# Designing an antibody Fv against a Sutterella PepSY-like protein

The target is the beta-lactamase-inhibitor-like PepSY-like domain-containing protein from Sutterella megalosphaeroides.

Target sequence: MADAVPEVVRAYVQTTFGDIPRIEWDFDEDTNTFEADFELAGDREVELRIRPDGTLFSAKEDVPASEIPEYVKAAALKEIPGARILGANKLTDRTGTVLWDVGLRATNNGRFYRNVRIPEQQLKR

Starting heavy (HC) and light (LC) chains, each numbered sequentially: VH: EVQLVESGGGLMRPGGSLKLSCAASGFKIGSYSMSWVRQTPEKRLEWVAYITHKTNRKYYADTEKGRFTISRDNAKNTLYLQLSSLKIEDTAMYYCVREDSDDYSFDYWGQGTSVTVSS VL: DIKMTQSPSSMYASLGERVTFTCKASQDIKNFLSWFQQRPGKSPKTLIYRASNLHDGVPSRFSGSGSGQDYSLTISSLEYEDMGVYFCLQNWATPFTFGGGTKLELK

Predicted structure:
């Protein structure tokens, strides 16, 4: 699979994330994209989907609770007061728009897990 | 072509257990968040469960009260819903639904599998 | 839980008529509002996502609008194949919740 990946697609990863020692490649027929799975320092999992012409289709980055920006955590806790932040996925769409998909554990009667979607651009306004 | 095919529904008595399956084709099931949605005999739609891509975080509607478990097997490209301690109000058509990774829409629905709970 | 209230619960309309359905959320759902059409005997089909974006293959006579707590789906000129039930869904925060539906019937 790795040898079949277009050079411009590999170049996207190197330009954006630097030299990554081990990338798992696949192809998603539904989106006509190359899927790259790898880890950054600190065990951050990254999944990219890159079009054959080398442009990004989407990105998903696993982000531990300690590395979630404070304004994102505050926004999520405002919606679910008293919850504990478990972690998030940082999601980038084809337009560069970022969404934080935050996982929480609610602490009311019984322990329930919640997911809240915090758009990054809305937080900056 | 993206397809989702549910199976495993049936007629059950209260207190029974049942495992629903959703066979996916045309995409890798582990790369997408997936939901189970049910439609009651009154035609109301109720979201039941959600499993996130890759990280497999799982979320459930409060009405199931810990009786249901969502899971998937990436090698078989199949999503599951384990139903336990079934109640009459669990009677519904159960749909498997994919969430698109870019626009977060419920973009593909299966045909459904019917679960009937009666005494 | 975020409650989604649809109105009207049912309506009759004529071919060519402009039809509007409403969906109200019990709190701000940040435009994570989808609209679905369910034709008799079929699975639901996505029409609109994130309040105003038309899903691929959906005719341009459908449009979505709104923000915050108040959302609308409009069919600019009703066609026969538009008969069915229309549902809204918030998928901003779990538990994800649907509205009760609006049934659209031809006069």
């Amino acid at each position: 699979m790795a040898d079949a990946v277009p050079e411009v697609v590999r170049a996207y990863v190197q330009t954006t994330f630097g030299d990554i020692p081990r990338i798992e490649w696949d192809f998603d027929e539904d989106t006509n994209t190359f899927e790259a799975d790898f880890e950054l320092a600190g065990d951050r999992e990254v999944e990219l989907r890159i079009r054959p012409d080398g442009t990004l289709f989407s990105a998903k980055e696993d982000v531990p609770a300690s590395e979630i920006p404070e304004y994102v955590k505050a926004a999520a806790l405002k919606e679910i007061p008293g919850a504990r932040i478990l972690g998030a996925n940082k999601l980038t769409d084809r337009t560069g728009t970022v969404l934080w998909d935050v996982g929480l554990r609610a602490t009311n009667n019984g322990r329930f897990y919640r997911n809240v979607r915090i758009p990054e651009q809305q937080l900056k306004r | 072509e993206v397809q989702l095919v549910e199976s495993g529904g049936g007629l059950m008595r209260p207190g029974g257990s049942l495992k629903l399956s959703c066979a996916a084709s045309g995409f890798k099931i582990g790369s997408y968040s997936m939901s189970w949605v049910r439609q009651t005999p009154e035609k109301r739609l109720e979201w039941v469960a959600y499993i996130t891509h890759k990280t497999n975080r799982k979320y459930y509607a409060d009405t199931e009260k810990g009786r249901f478990t969502i899971s998937r097997d990436n090698a078989k490209n199949t999503l599951y819903l384990q139903l336990s301690s079934l109640k009459i109000e669990d009677t519904a058509m159960y749909y498997c639904v994919r969430e698109d990774s870019d626009d977060y829409s419920f973009d593909y629905w299966g045909q459904g599998t019917s679960v009937t709970v009666s005494s | 839980d975020i409650k989604m209230t649809q109105s009207p619960s049912s309506m009759y309309a004529s071919l060519g008529e402009r039809v509007t359905f409403t969906c109200k959320a019990s709190q701000d759902i940040k435009n994570f509002l989808s609209w679905f059409q369910q034709r008799p005997g079929k699975s639901p089909k996505t029409l609109i996502y994130r309040a105003s974006n038309l899903h691929d293959g959906v005719p341009s006579r459908f449009s979505g609008s709104g923000s915050g707590q108040d959302y609308s789906l409009t069919i600019s000129s009703l066609e026969y194949e538009d008969m069915g039930v229309y549902f809204c869904l918030q998928n901003w925060a779990t538990p994800f919740t649907f509205g009760g539906g609006t049934k659209l019937e031809l006069k």

All structures and binding effects here are computational predictions, and nothing was measured experimentally.

## The loops around target Arg117

The first variant is HC Tyr59Phe + HC Glu99Arg. HC Tyr59 rests against target Tyr113, Arg114 and Asn115, while HC Glu99 forms a salt bridge with target Arg117. Predicted binding is far weaker than for the starting design, and no reliable pose emerges. Putting a positive charge opposite that arginine is a plausible cause, though the lost hydroxyl may also matter.

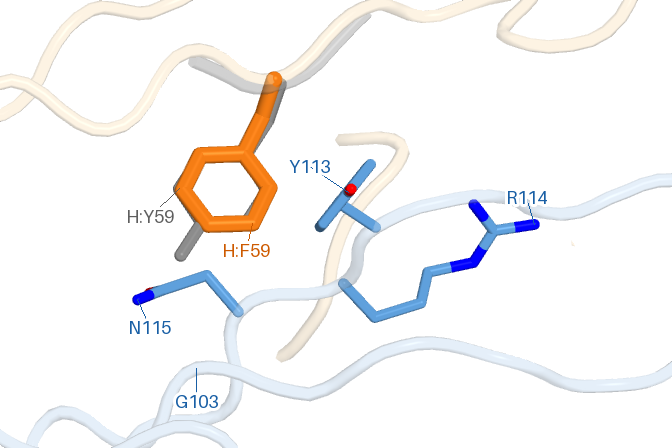
HC Tyr59Phe laid onto the earlier pose near target Tyr113, Arg114 and Asn115, with the old side chain gray, the new one orange and target residues blue. These views use one predicted model apiece and draw its polar contacts as dashes; the description keeps to bonds found in a majority of the models.

Next comes HC Tyr104Phe + LC Ala93Pro. The tyrosine lies against target Leu91 and Leu99, and the alanine against target Val116. This variant ranks far worse. Both replacements keep those contacts and the phenylalanine adds target Arg117, but HC Asp102 loses its hold on target Phe57 and the Arg94 backbone. The contacts do not show which edit is responsible.

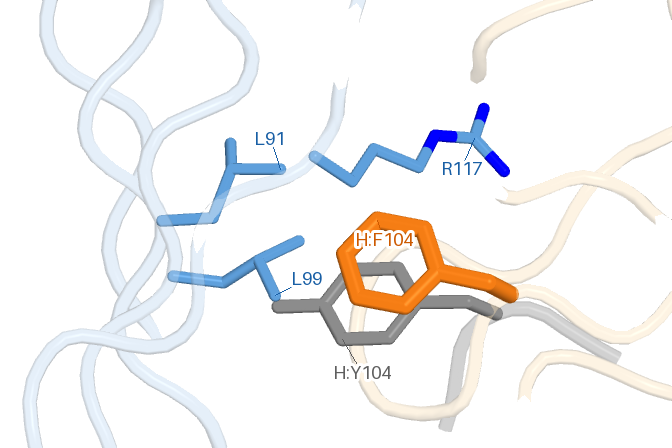
HC Tyr104Phe with target Leu91, Leu99 and Arg117.

LC Phe32Trp + LC Asn91Asp changes a ring that sits on target Leu99 and Arg117, and a residue with a backbone hydrogen bond to that arginine. Predicted affinity falls sharply, and the complex cannot be placed with confidence. The larger ring may not fit, or the new carboxylate may be costly to bury.

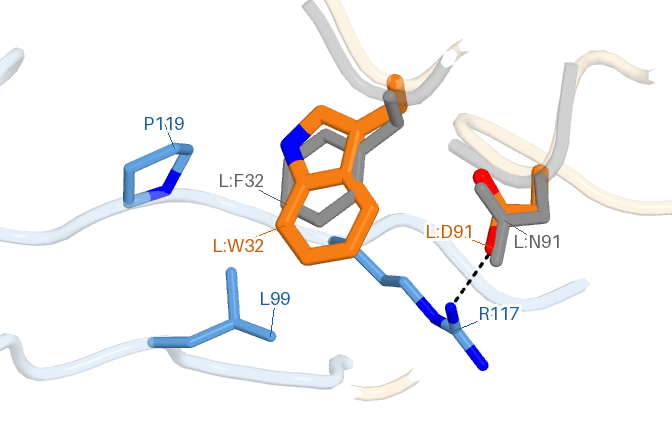
LC Phe32Trp + LC Asn91Asp with target Leu99, Arg117 and Pro119.

## CDR-H1, CDR-H2 and the light-chain loops

In HC Arg57Thr + LC Ala93Leu, the original arginine hydrogen-bonds to target Asn89 and the alanine touches target Val116. The variant ranks about the same, so the starting design remains the current lead. The threonine finds no lasting partner, while the leucine reaches target Ile80 as well as Val116. Either both edits matter little or they offset each other.

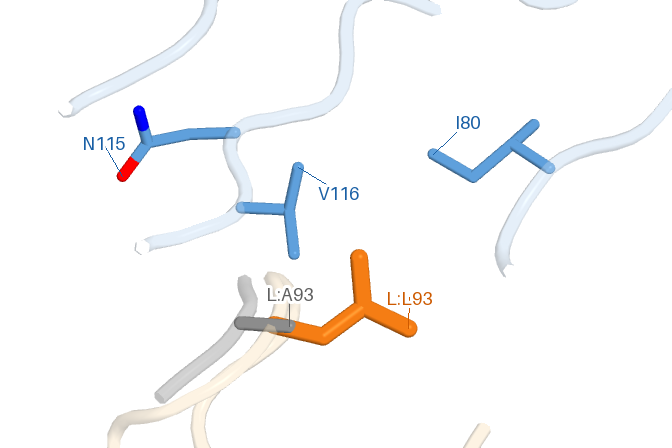
LC Ala93Leu with target Ile80, Asn115 and Val116.

HC Ser31Ala + LC Phe32Tyr alters the serine that hydrogen-bonds to target Glu35 and, through backbone, to Lys60, along with the ring on target Leu99 and Arg117. The pair is predicted to impair binding severely, leaving no dependable pose. Removing one hydroxyl may cost the glutamate bond, and adding another may crowd the ring's site.

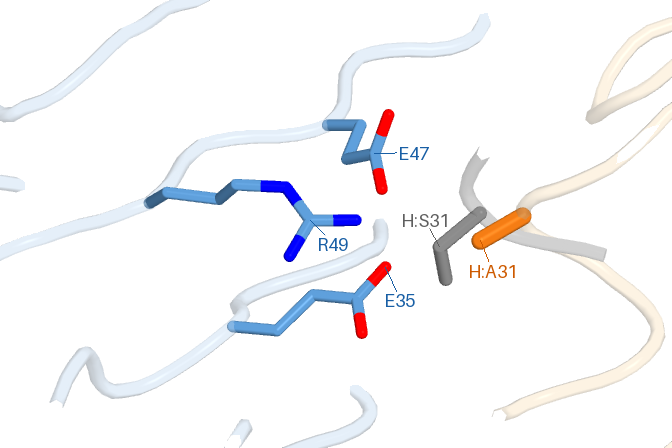
HC Ser31Ala with target Glu35, Glu47 and Arg49.

## CDR-H3 and the surrounding contacts

The next variant is HC Ser101Asp + HC Asp103Tyr. The serine hydrogen-bonds to target Arg49, and the aspartate has no consistent partner. The pair is predicted to stabilize the complex and becomes the current lead.

HC Asp101 now forms salt bridges with target Arg49 and Lys60 and a hydrogen bond with Ser58, despite the nearby target Glu47. HC Tyr103 covers target Leu91, Leu99, Asp101 and Arg117. Better charge pairing and more buried surface could both contribute.

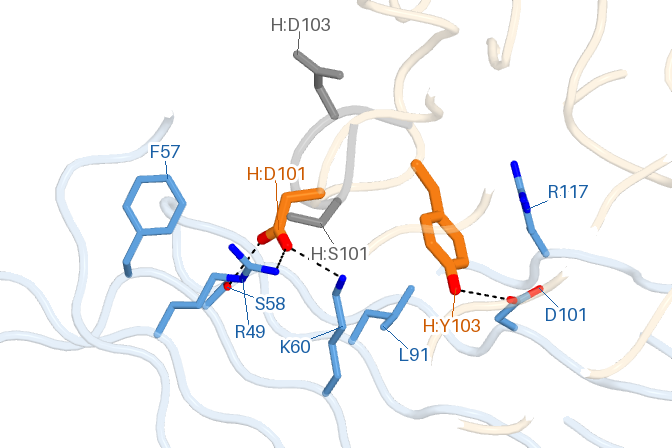
HC Ser101Asp + HC Asp103Tyr with target Arg49, Ser58, Lys60, Leu91, Asp101 and Arg117.

On this background, LC Ala93Arg replaces a residue that only grazes target Asn115 and Val116. Predicted affinity is essentially unchanged, and the edit is not kept. The arginine hydrogen-bonds to the target Glu79 backbone and lies against Val116, but HC Asp101 loses its links to target Arg49 and Ser58, perhaps cancelling any gain.

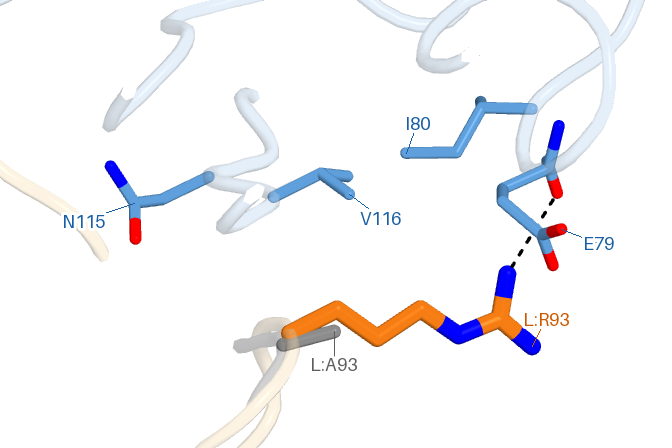
LC Ala93Arg with target Glu79, Ile80, Asn115 and Val116.

HC Ser31Pro edits the serine that bonds to target Glu35 and makes backbone hydrogen bonds with Arg49 and Lys60. Predicted binding is much weaker. Of those bonds only the one to Lys60 survives. HC Lys28 also loses its salt bridge with target Asp26, and HC Tyr32 its bond to target Asp28. Proline lacks both a hydroxyl and a backbone NH, and probably disturbs the surrounding loop.

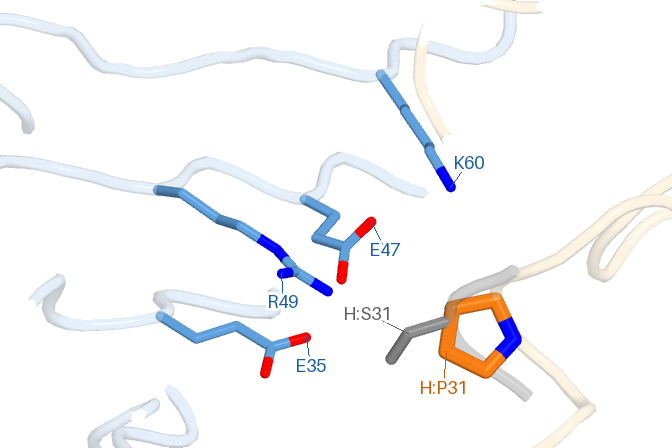
HC Ser31Pro with target Glu35, Glu47, Arg49 and Lys60.

LC Asn91Lys changes the residue whose backbone bonds to target Arg117. It ranks far worse and yields no trustworthy pose. Lysine may repel the arginine, but the earlier variant containing aspartate here also fared badly, so this position may simply need a compact, neutral side chain.

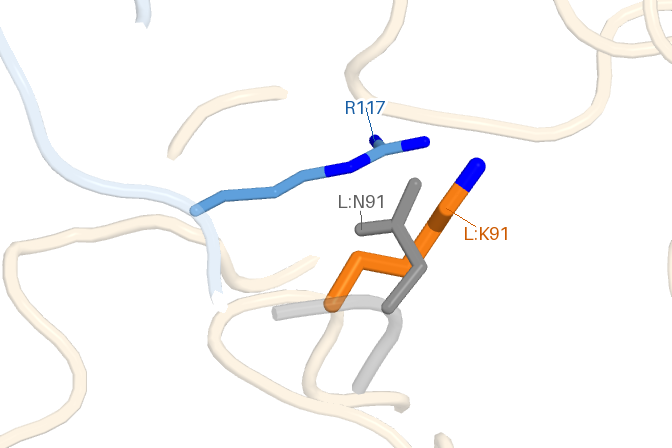
LC Asn91Lys with target Arg117.

HC Tyr104Phe now appears alone, in a lead where the tyrosine hydrogen-bonds to target Asp93. It is predicted to destabilize the complex strongly. The phenylalanine settles against target Leu91, Leu99 and Arg117, while HC Asp101 loses its packing on target Arg49 and its bond to Ser58. A purely nonpolar ring may pull CDR-H3 into a poorer arrangement, and could account for the earlier result with this edit.

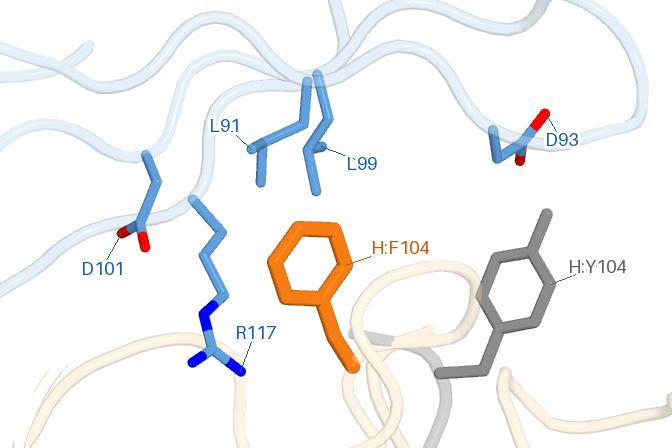
HC Tyr104Phe with target Leu91, Asp93, Leu99, Asp101 and Arg117.

## CDR-L3 and the target Glu79 patch

Next is LC Trp92Tyr + LC Ala93Arg. The tryptophan contacts target Glu79, Val116 and Arg117 and hydrogen-bonds to the Arg117 backbone, while the alanine skims target Asn115 and Val116. Predicted affinity rises, and both edits enter the current lead.

The tyrosine keeps the packing and the backbone-to-backbone bond, and adds a hydrogen bond to target Glu79. The arginine again reaches that glutamate's backbone. Since LC Ala93Arg alone made no real difference, the gain probably depends on the tyrosine, by itself or together with the arginine.

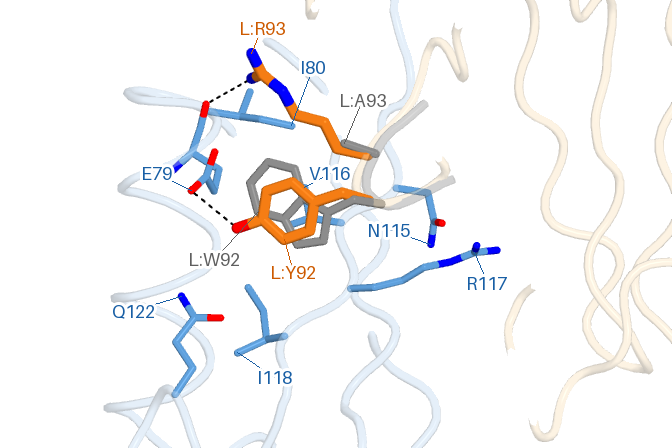
LC Trp92Tyr + LC Ala93Arg with target Glu79, Val116 and Arg117.

LC Phe32Met + LC Tyr92Trp changes the ring now covering target Leu99, Arg117 and Pro119, plus the tyrosine bonded to target Glu79. Predicted binding drops steeply. The tryptophan retains the tyrosine's contacts and adds target Ile118, whereas the methionine touches only Arg117. That lost packing is a likely cause, although reversing the tyrosine edit may contribute.

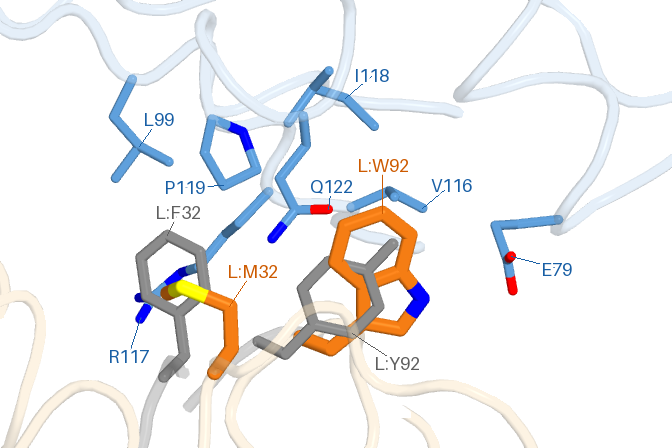
LC Phe32Met + LC Tyr92Trp with target Glu79, Leu99, Val116, Arg117, Ile118 and Pro119.

## CDR-H3 near target Leu91 and Arg94

HC Tyr104Thr replaces a ring that, in the current lead, rests on target Leu91 and Leu99. The ranking hardly moves, and the tyrosine stays. Threonine makes no sustained target contact, so the ring's packing appears dispensable here. Both tolerated residues carry a hydroxyl, but the contacts do not fully explain why phenylalanine does so much worse.

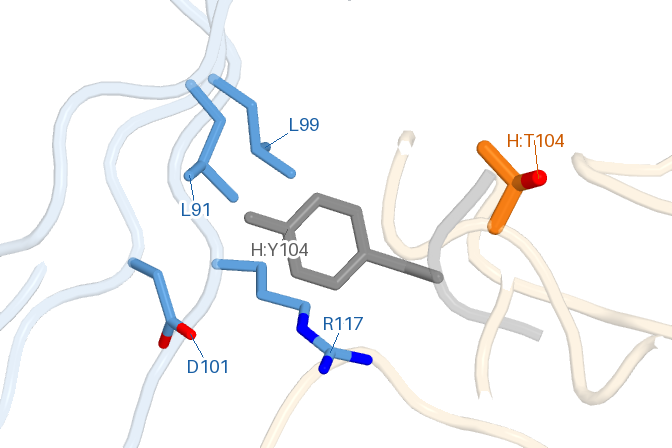
HC Tyr104Thr with target Leu91, Leu99, Asp101 and Arg117.

HC Asp102Gln edits a residue that only brushes target Arg49, Phe57, Ser58, Asp93 and Arg94. It is predicted to improve binding and is carried forward. The glutamine hydrogen-bonds to the backbones of target Phe57 and Arg94 and to the Arg94 side chain, and nestles against both residues and Asp93. A longer, neutral amide can donate bonds that aspartate cannot, and probably sits more comfortably beside the acidic target Asp93.

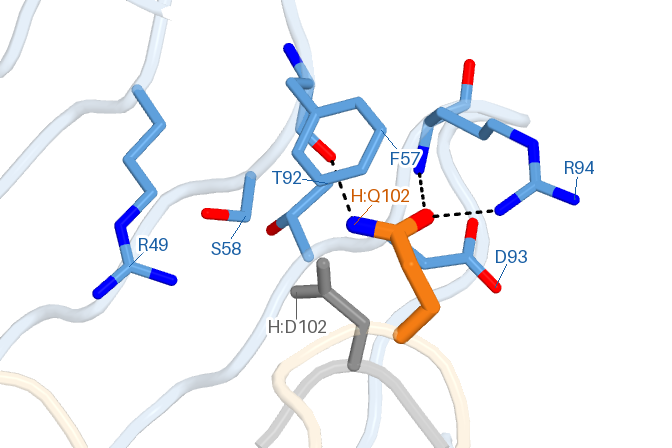
HC Asp102Gln with target Phe57, Asp93 and Arg94.

HC Asp101Ser + HC Gln102Asp restores two starting residues. In the current lead, the aspartate pairs with target Arg49, bonds to Ser58 and touches Phe57, while the glutamine links target Phe57 and Arg94. The variant ranks worse and is dropped. The serine makes only glancing contacts, and the restored aspartate forms a salt bridge with target Arg94 but misses Phe57. That bridge apparently cannot make up for the lost network.

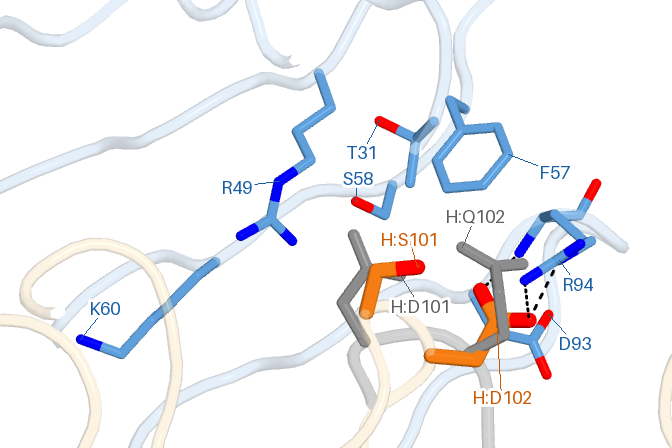
HC Asp101Ser + HC Gln102Asp with target Arg49, Phe57, Ser58, Asp93 and Arg94.

## What this target wants from a binder

The best design carries HC Ser101Asp + HC Asp102Gln + HC Asp103Tyr + LC Trp92Tyr + LC Ala93Arg. It ranks far better than the start, with a confidently predicted interface.

Its sequence is: VH: EVQLVESGGGLMRPGGSLKLSCAASGFKIGSYSMSWVRQTPEKRLEWVAYITHKTNRKYYADTEKGRFTISRDNAKNTLYLQLSSLKIEDTAMYYCVREDDQYYSFDYWGQGTSVTVSS VL: DIKMTQSPSSMYASLGERVTFTCKASQDIKNFLSWFQQRPGKSPKTLIYRASNLHDGVPSRFSGSGSGQDYSLTISSLEYEDMGVYFCLQNYRTPFTFGGGTKLELK

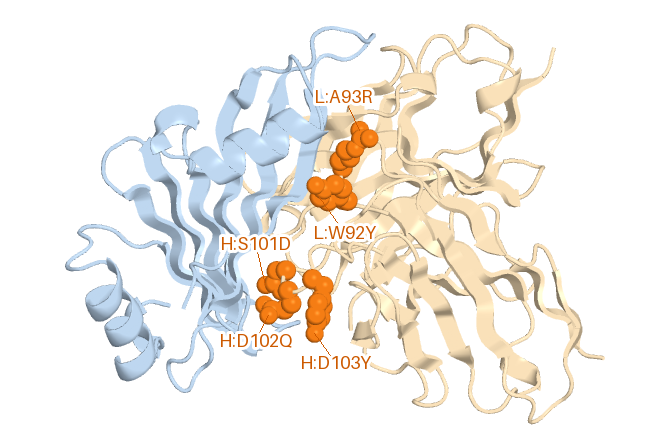
The whole final complex, with the target pale blue, the binder pale orange and side chains that differ from the start as orange spheres.

The predictions favor preserving the cluster around target Arg117: an acid at HC 99, phenylalanine at LC 32 and a neutral asparagine at LC 91. HC Ser31 supplies a small hydroxyl side chain for target Glu35.

In CDR-H3, they favor an acid at HC 101 facing target Arg49 and a neutral amide at HC 102 reaching target Phe57 and Arg94. HC Tyr103 has less support, since it was never tested alone and holds no steady contact in the best design. Near target Glu79, the favored pair is a hydrogen-bonding tyrosine at LC 92 and an arginine at LC 93, which ends up in a salt bridge with that glutamate.

The clearest things to avoid are proline at HC 31, lysine at LC 91 and phenylalanine at HC 104, each predicted to be very damaging alone. Arginine at HC 99 and replacements for LC Phe32 also look unfavorable, although they were only tried alongside other edits.